# Mutating a minibinder against a Rhodococcus condensation domain-containing protein

The target was a condensation domain-containing protein from Rhodococcus.

Target sequence: DAQVPVRVLFEASSVELLAARVESEVGSGARAALTAMVRPERIPLSLAQQRMWFLNRFESESTAYNIPVAIRLSGSLDVAALQAAVSDVVARHEVLRTVYPEVDGVGFQEILSADRVELDLSPVAVSESDVVAAVSEFLSAGFDVAVEVPVRARLFAVSESEFVLAMAVHHI

Starting binder: QRTYEADADDPHYLLIPLDDDELFLIFPRSSRNLKIELLPFGDDDETYVIDIEYDDDDRPVRFTVRR

A model of the two together, with the target as the first chain:
């Protein structure tokens, strides 16, 4: 059983990914501790990251490494609370606000401050007959990891009590 | 069916690991009157329902992903 739906947000929100990043920063960093995080944020890529970065440079329109999630929310939704929750998760998780720019043919990690990343969840009105196509289109866009953070989200409003939250994360 | 514990330190959302491989979802604290369905994608035809258990202060404490 492939369990594909259970792994949809695997890398962006994974405890193993987050623990490994913290341990790497603490492990190399007893040297890369929290104080190092205020330095310029050009961090070398691991060998695995270099491979995925390279593939993305060739095929930035590819969705092969996208993790799509769509959640239907039926009932009374507090959109401001949802917006605050998403903003807080982005603030807590550096991987969701990291871009991978190219400098002289070499890719690096650049961690953006939380205030530079906005996932605007202002509802976008859409009919029930159009919502599947709209969600699919939103979730099928590739990421150019050199210039954009590897997460996007949109809230579709089907009615005053029916919403679909679409989120996509690139697996880098 | 999988059951997950809420992060007690976050008053605005519940992070739900959907997989032993660390998948997380975000929900606003005020989702008590909200039906939440994880929609299928790709080759998967299954919709999952996410049930949230709340404490007496309306804070999420557990979630269950079923079907």
């Amino acid at each position: 059983d492939a369990q594909v739906p259970v792994r949809v947000l695997f890398e962006a929100s994974s405890v193993e990914l987050l623990a490994a990043r913290v341990e790497s920063e603490v492990g190399s960093g007893a040297r890369a501790a929290l104080t190092a995080m205020v330095r310029p944020e050009r961090i070398p890529l691991s060998l695995a990251q270099q491979r995925m970065w390279f593939l993305n440079r060739f095929e930035s329109e590819s969705t092969a490494y996208n993790i799509p999630v769509a959640i239907r929310l039926s009932g009374s939704l507090d959109v401001a609370a949802l917006q605050a929750a998403v903003s807080d998760v982005v603030a807590r998780h550096e991987v969701l606000r990291t871009v991978y720019p190219e400098v002289d043919g070499v890719g690096f990690q650049e961690i953006l401050s939380a205030d530079r990343v906005e996932l605007d969840l202002s509802p976008v009105a859409v009919s029930e007959s159009d919502v599947v196509a709209a969600v699919s289109e939103f979730l099928s866009a590739g990421f150019d990891v050199a210039v954009e953070v590897p997460v996007r989200a949109r809230l579709f409003a089907v009615s005053e009590s029916e919403f679909v939250l679409a989120m996509a994360v690139h697996h880098i | 069916q999988r059951t997950y514990e809420a992060d007690a330190d976050d008053p605005h959302y519940l992070l739900i690991p959907l997989d032993d491989d660390e998948l997380f979802l975000i929900f606003p604290r005020s989702s008590r009157n909200l039906k939440i369905e994880l929609l299928p994608f790709g080759d998967d035809d299954e919709t999952y329902v996410i049930d949230i258990e709340y404490d007496d202060d309306d804070r999420p404490v557990r979630f269950t992903v079923r079907r």

All structures here were predicted, and every binding outcome was computed from them rather than measured.

## Trial 1

Y13F/D19G/L23V removed the hydroxyl from binder Y13, which lay against target A85, D88, V89 and R92 and hydrogen-bonded to R92. Binder L23 grazed target V6, and D19 had no steady partner. The combination was predicted to be neutral, and the starting design remained the incumbent. In a shifted pose, F13 met target V89 and H93, V23 reached V69, and binder D9 and D10 gained hydrogen bonds that may have compensated.

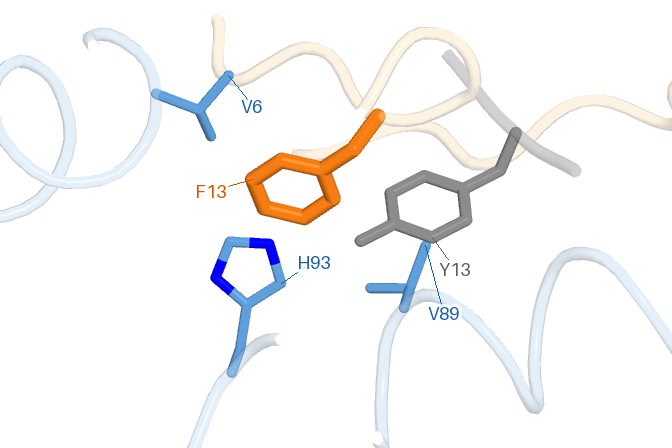
Y13F near target V89 and H93, with the old binder overlaid on the new pose, the old side chain gray, the new one orange and target residues blue. Only one of the repeated predictions is pictured each time, with dashes for its possible hydrogen bonds; a bond that most other predictions lack is treated as absent in the text.

## Trial 2

L18V/F27Q/D44P altered binder loop residues, of which only F27 touched the target, lightly, at A85. Predicted affinity was lower. The variant could not be placed with confidence, and the sparse original contacts do not explain the loss.

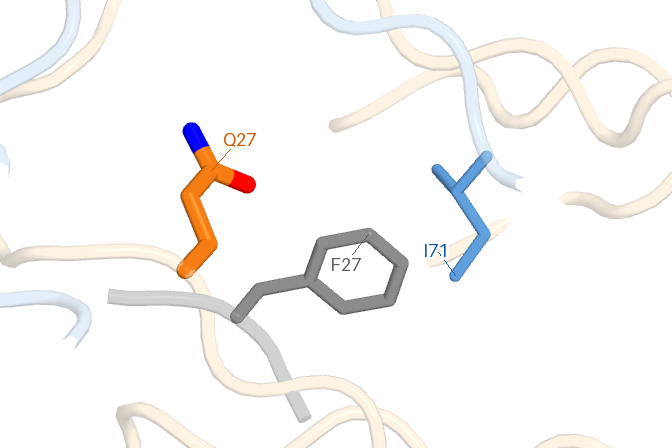
F27Q, shown with target I71.

## Trial 3

In D20F/E22M/S30D, two binder carboxylates without steady contacts became hydrophobic, while S30, which brushed target S76, became acidic. Predicted affinity was essentially unchanged. The binder shifted, but F20 only skimmed target I67 and neither M22 nor D30 engaged, so the added hydrophobic surface probably found little to cover.

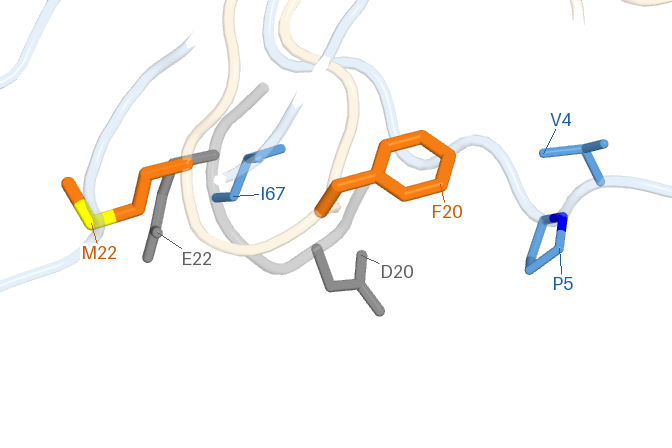
E22M and D20F with target V4, P5 and I67, the old binder overlaid on the new pose.

## Trial 4

Y13L/E37L/L38F/F41D changed the binder tyrosine on the target's A85–R92 helix, along with E37, whose backbone paired with target R72. Binder L38 had grazed target V69 through I71, and F41 rested on L139. The set was predicted to be strongly deleterious, and no reliable pose emerged. Losing the ring at 13 or putting a carboxylate beside a leucine could each be costly, though neither was tested alone.

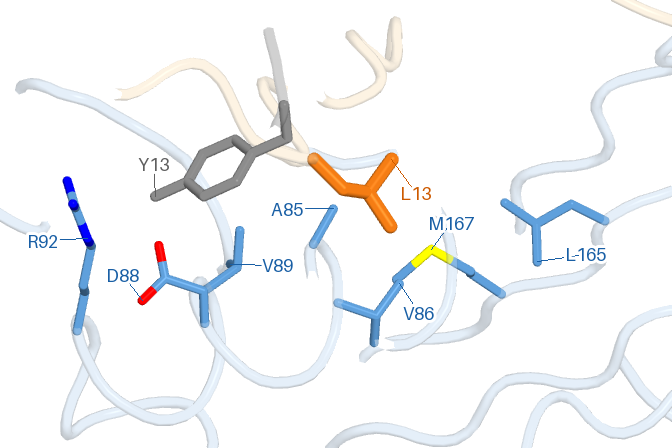
Y13L superposed on the earlier pose, near target A85, D88, V89 and R92.

## Trial 5

Y13F/K35L/I36L combined the phenylalanine swap at the target helix with mutations in the binder's pairing strand. There, K35 made a backbone hydrogen bond to target S74, and I36 leaned on L73. These mutations were predicted to impair binding, leaving the pose uncertain. Since Y13F was tolerated in trial 1, suspicion falls on the strand, where β-branched isoleucine may have favored the extended backbone.

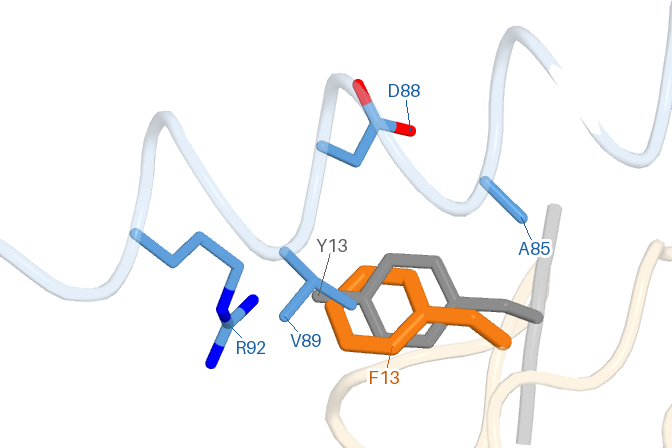
Y13F beside target A85, D88, V89 and R92.

## Trial 6

L18W/L34Y/K35S/L39Q involved both ends of that strand, plus the noncontacting L18. Binder L34 nestled against target L73, S74, G75 and L77, and K35 paired with S74. Binder L39 covered target A70 and R72, with a backbone bond to A70. Predicted affinity was much lower, with no dependable placement. Tyrosine may have crowded the target loop, and glutamine would offer poorer nonpolar packing than leucine.

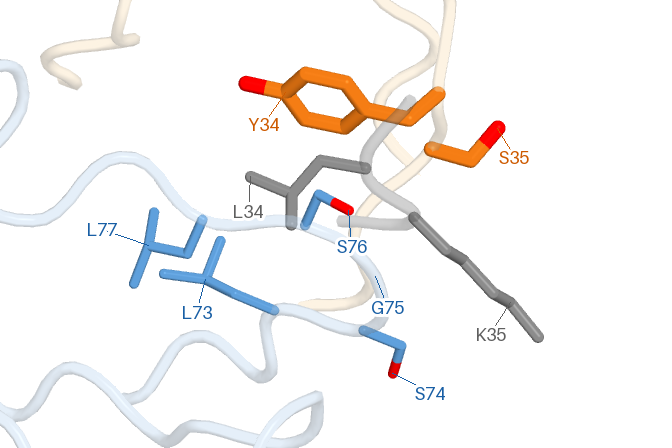
L34Y and K35S superposed on the earlier pose, along target L73 through L77.

## Trial 7

F27L/L38P/L39V replaced binder F27 and L38, light contacts of target A85 and V69 through I71 respectively, and shortened L39 over target A70 and R72. The result was predicted to be deleterious, and the binding geometry was unresolved. Proline lacks an amide hydrogen and restricts the backbone, so it plausibly distorted the strand between the hydrogen-bonding residues 37 and 39.

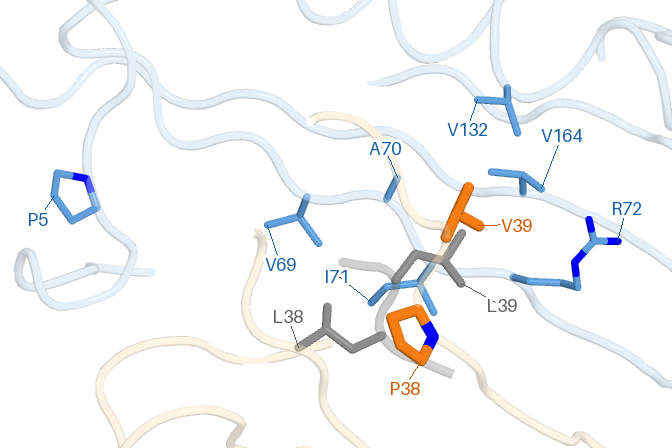
L39V and L38P with target V69, A70, I71, R72 and V164.

## Trial 8

D9N/D21W/L34F/Y48W put a ring in place of binder L34, beside target L73 through L77. Of the other binder residues, only D21 reached the target, faintly, at R7. The mutations were predicted to impair binding severely. No trustworthy pose was found, but the parallel with trial 6 suggests limited room at position 34, with accompanying mutations clouding both cases.

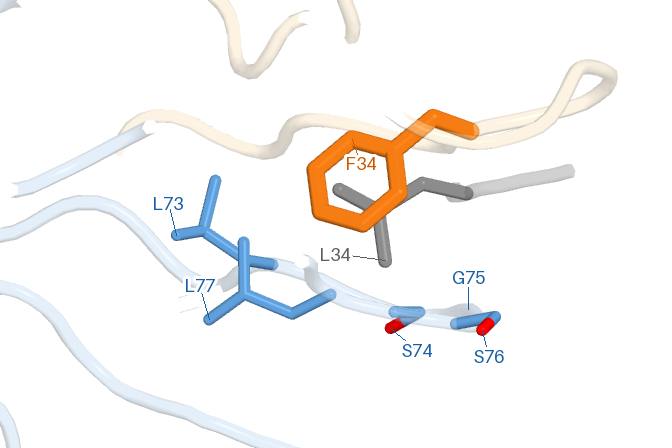
L34F with target L73, S74, G75, S76 and L77.

## Trial 9

L23F/F24I/F41L exchanged hydrophobic residues at binder L23, which grazed target V6, at the unengaged F24, and at F41, which sat on target L139. Predicted affinity stayed about level. After a shift in pose, F23 had no steady partner, I24 met target L96, and L41 contacted P68, V69, A70 and L139. An aromatic ring thus seemed unnecessary at 41.

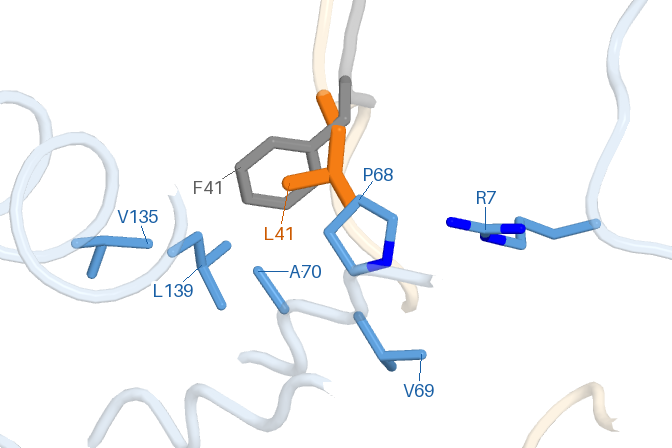
F41L among target P68, V69, A70 and L139.

## Trial 10

D10S/E22D/F24M/Y48F removed the binder carboxylate that formed a salt bridge with target R92, while the other mutated residues had no persistent contacts. Binding was predicted to be impaired, and the variant had no well-defined pose. The lost bridge is a candidate cause, but the contacts alone do not settle it.

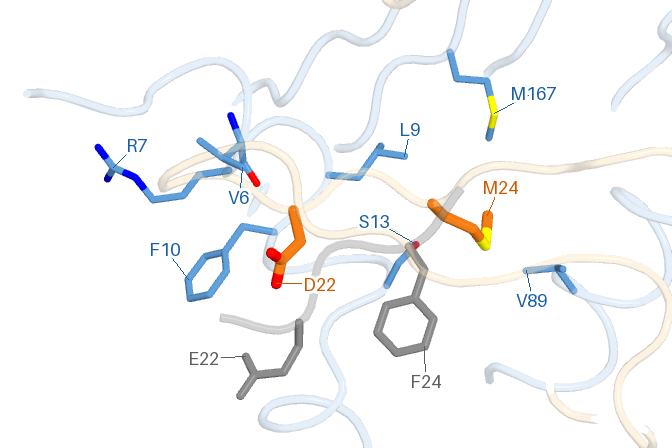
E22D and F24M superposed on the earlier pose, with target V6, R7, F10, V89 and M167.

## Trial 11

D10N/Y13W/Y48W also took away the charge paired with target R92, while enlarging binder Y13 on the helix and the noncontacting Y48. This set was predicted to be neutral. The pose moved, W13 lay against target V89 and H93, and N10 and W48 made no lasting contact. The salt bridge appeared dispensable here, which weakens it as the sole explanation for trial 10.

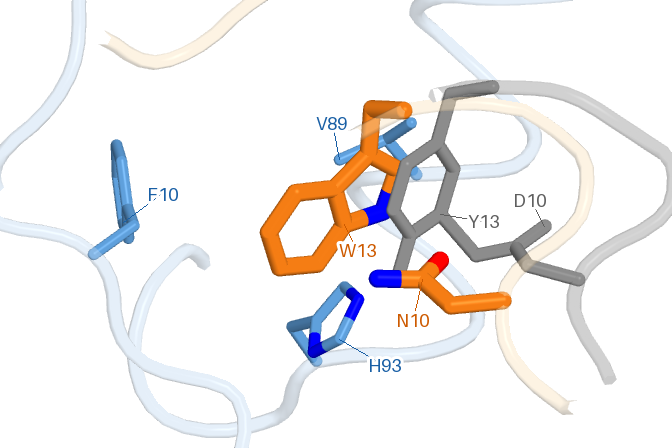
Y13W and D10N with target F10, V89 and H93, the old binder overlaid on the new pose.

## Trial 12

L18I/D19S/F24I changed binder residues that all lacked steady target partners. There was no appreciable change in predicted affinity. In an altered pose, I18 reached target L96, I24 met V89 and H93, and binder P17 settled on target I67 and V69. Binder D10 lost its packing against target R92, possibly offsetting some of those gains.

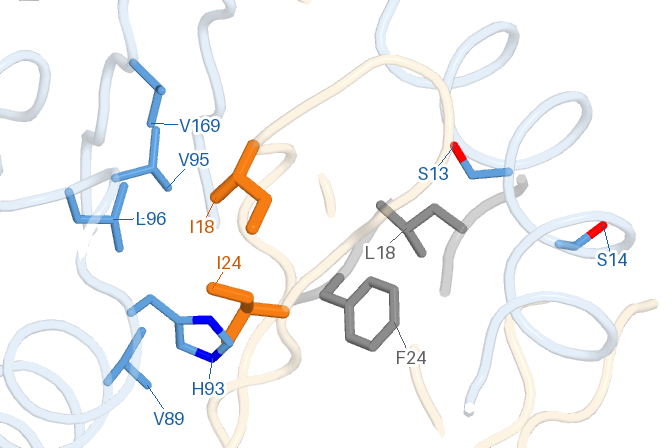
F24I and L18I near target V89, H93 and L96.

## Trial 13

E22L/L23W/L39V made the unengaged binder E22 hydrophobic, enlarged L23 near target V6, and trimmed L39 over target A70 and R72. Predicted affinity was lower, and the placement was unreliable. L39V also featured in trial 7, so valine may lack the necessary reach, although the bulky tryptophan could have contributed.

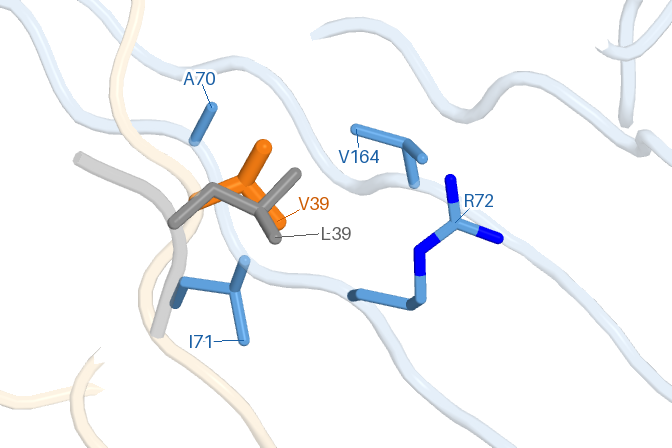
L39V beside target A70, I71, R72 and V164.

## Trial 14

I26P/R29Y/F41L introduced proline at binder I26, a strand residue lying against target A85, V86 and V89. Binder R29 had no regular contact, and F41 rested on target L139. The combination was predicted to improve binding and became the incumbent.

The binder repositioned, with P26 against target V86 and M167, L41 against P68, V69 and L139, and Y29 just reaching A81. Binder Y13 gained a hydrogen bond to target H93, and L39 reached V164. Because F41L had belonged to a neutral set, the compact proline is an attractive explanation, perhaps seating the binder better between the target's helix and sheet, but it was not isolated.

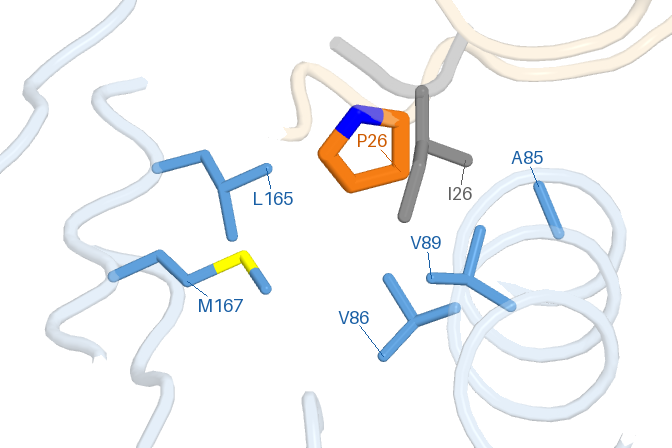
I26P among target A85, V86, V89, L165 and M167.

## Trial 15

F24V/F27L/P28V/L39N was made on the new incumbent, where binder F24 now covered target V89, H93 and L96. Binder F27 skimmed target L82 and A85, P28 sat on A81 and L82, and L39 contacted A70, R72 and V164. Predicted affinity was far lower, and no convincing pose remained. Shrinking 24 and making 39 polar probably weakened separate hydrophobic patches, while losing P28 may have loosened its loop.

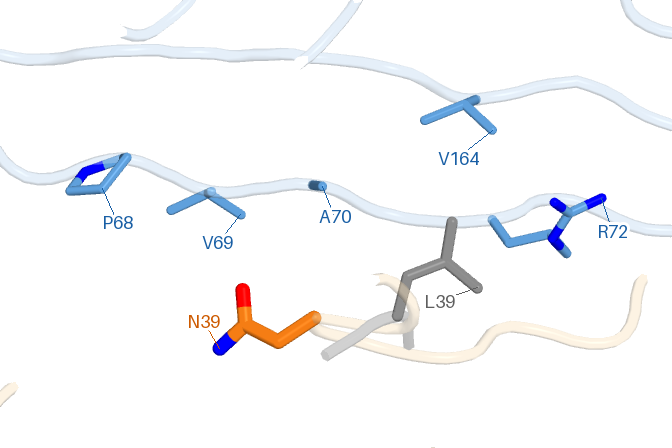
L39N with target P68, V69, A70, R72 and V164.

## Trial 16

D10E/H12N/L15A/S30E lengthened the binder acid bridging to target R92 and replaced H12, which lay on target A85 and D88. Binder L15 and S30 had no stable contacts. These mutations were predicted to be beneficial and were carried forward.

E10 kept the salt bridge, while N12 retained the histidine's contacts and added a hydrogen bond to target D88. As the pose adjusted, binder P26 reached target L165 and L34 regained S74. An amide donor suits an exposed aspartate, so better polar complementarity is a reasonable explanation, though the gain belongs to the whole set.

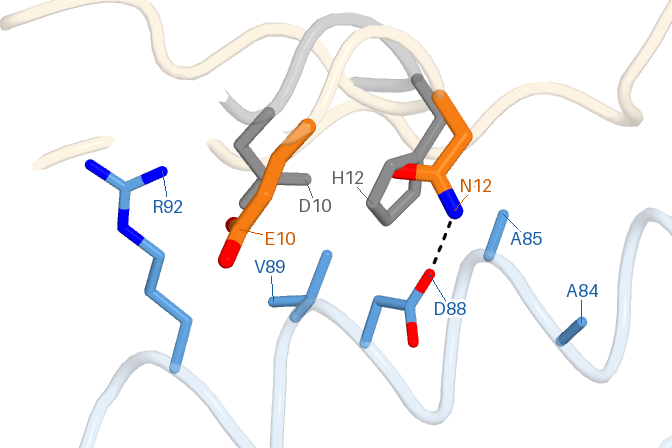
H12N and D10E beside target A85, D88 and R92.

## Trial 17

E22T/L25I/S31A placed β-branched residues at binder strand positions E22, which lightly touched target I67 and H93, and L25, which contacted I71. Binder S31 was unengaged. Predicted affinity was higher, and this variant took over as the incumbent.

I25 still met target I71, T22 grazed I67, and A31 stayed free. Binder N12 and P28 actually lost packing with target D88 and L82, respectively. The contacts do not explain the gain, though threonine and isoleucine may have steadied the strand.

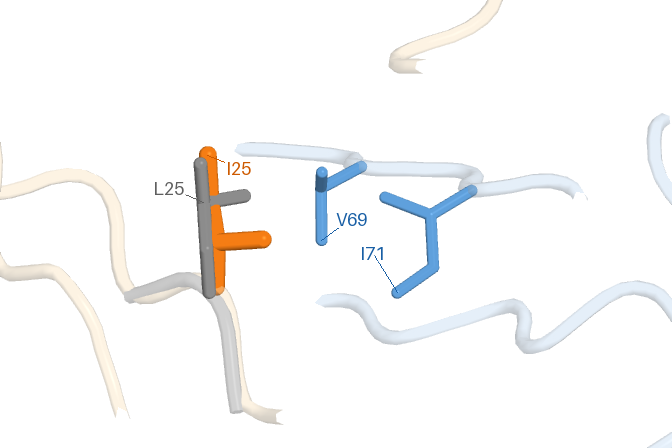
L25I next to target V69 and I71.

## Trial 18

F27Y/P28G/N33G added a hydroxyl to binder F27, which brushed target A81, L82 and A85. Glycines replaced binder P28, resting on target L77 and A81, and N33, backbone-bonded to target S76. The set was predicted to be deleterious and was not kept.

In the shifted pose, Y27 engaged target L77, A81, L82 and A85 and hydrogen-bonded to the D78 backbone. However, G28 lost contact, G33 only grazed target S74, and binder D21 let go of target H171. Those losses, together with glycine's flexibility, probably outweighed the tyrosine's new contacts.

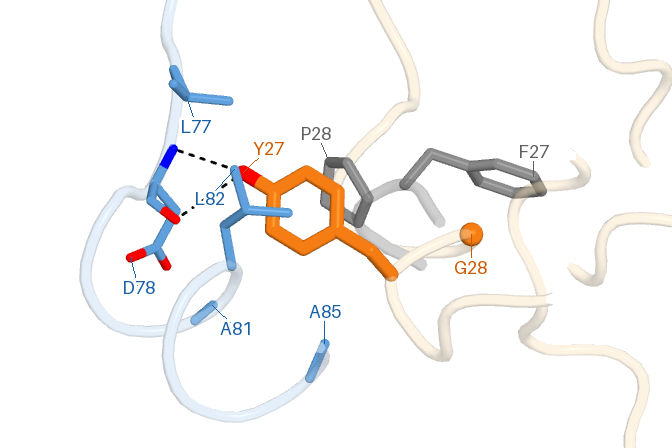
F27Y and P28G with target L77, D78, A81, L82 and A85, the old binder overlaid on the new pose.

## The final design and what the target favors

The best design came from trial 17 and carried I26P/R29Y/F41L, D10E/H12N/L15A/S30E and E22T/L25I/S31A. Its predicted affinity was much higher than the starting binder's, and its interface was modelled with confidence.

Final binder: QRTYEADADEPNYLAIPLDDDTLFIPFPYEARNLKIELLPLGDDDETYVIDIEYDDDDRPVRFTVRR

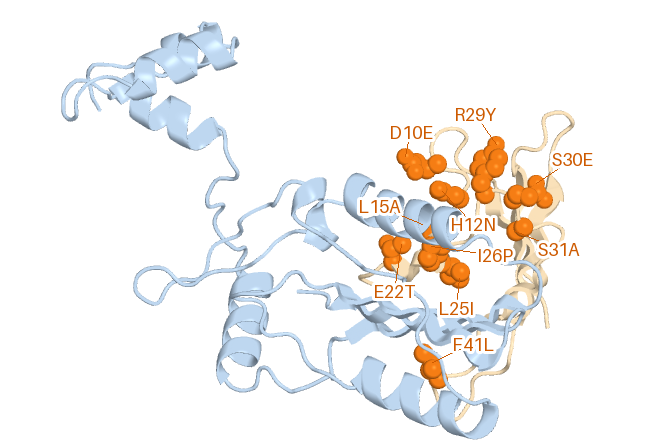
The final complex, with the target pale blue, the binder pale orange and side chains that differ from the start as orange spheres.

The predictions favor a binder that pairs along the target's strand and adjoining loop, with binder residues 33, 35, 37 and 39 backbone-bonded to target S76, S74, R72 and A70. Aliphatic side chains suit this edge: binder L34 and I36 at target L73, I25 at I71, L39 at A70 and V164, and L41 at P68, V69 and L139.

Over the target helix, they favor an aromatic at binder 13, a sizeable hydrophobe at 24 facing target V89 and L96, and compact prolines at 26 and 28. At the polar rim, binder N12 bonds to target D88 and E10 pairs with R92, although charge at 10 was not always needed.

The predictions argue against aromatics at binder 34, shorter or polar residues at 39, an acid at 41, proline at 38, and replacing P28. Each of these came with other mutations, so their individual effects remain inferences.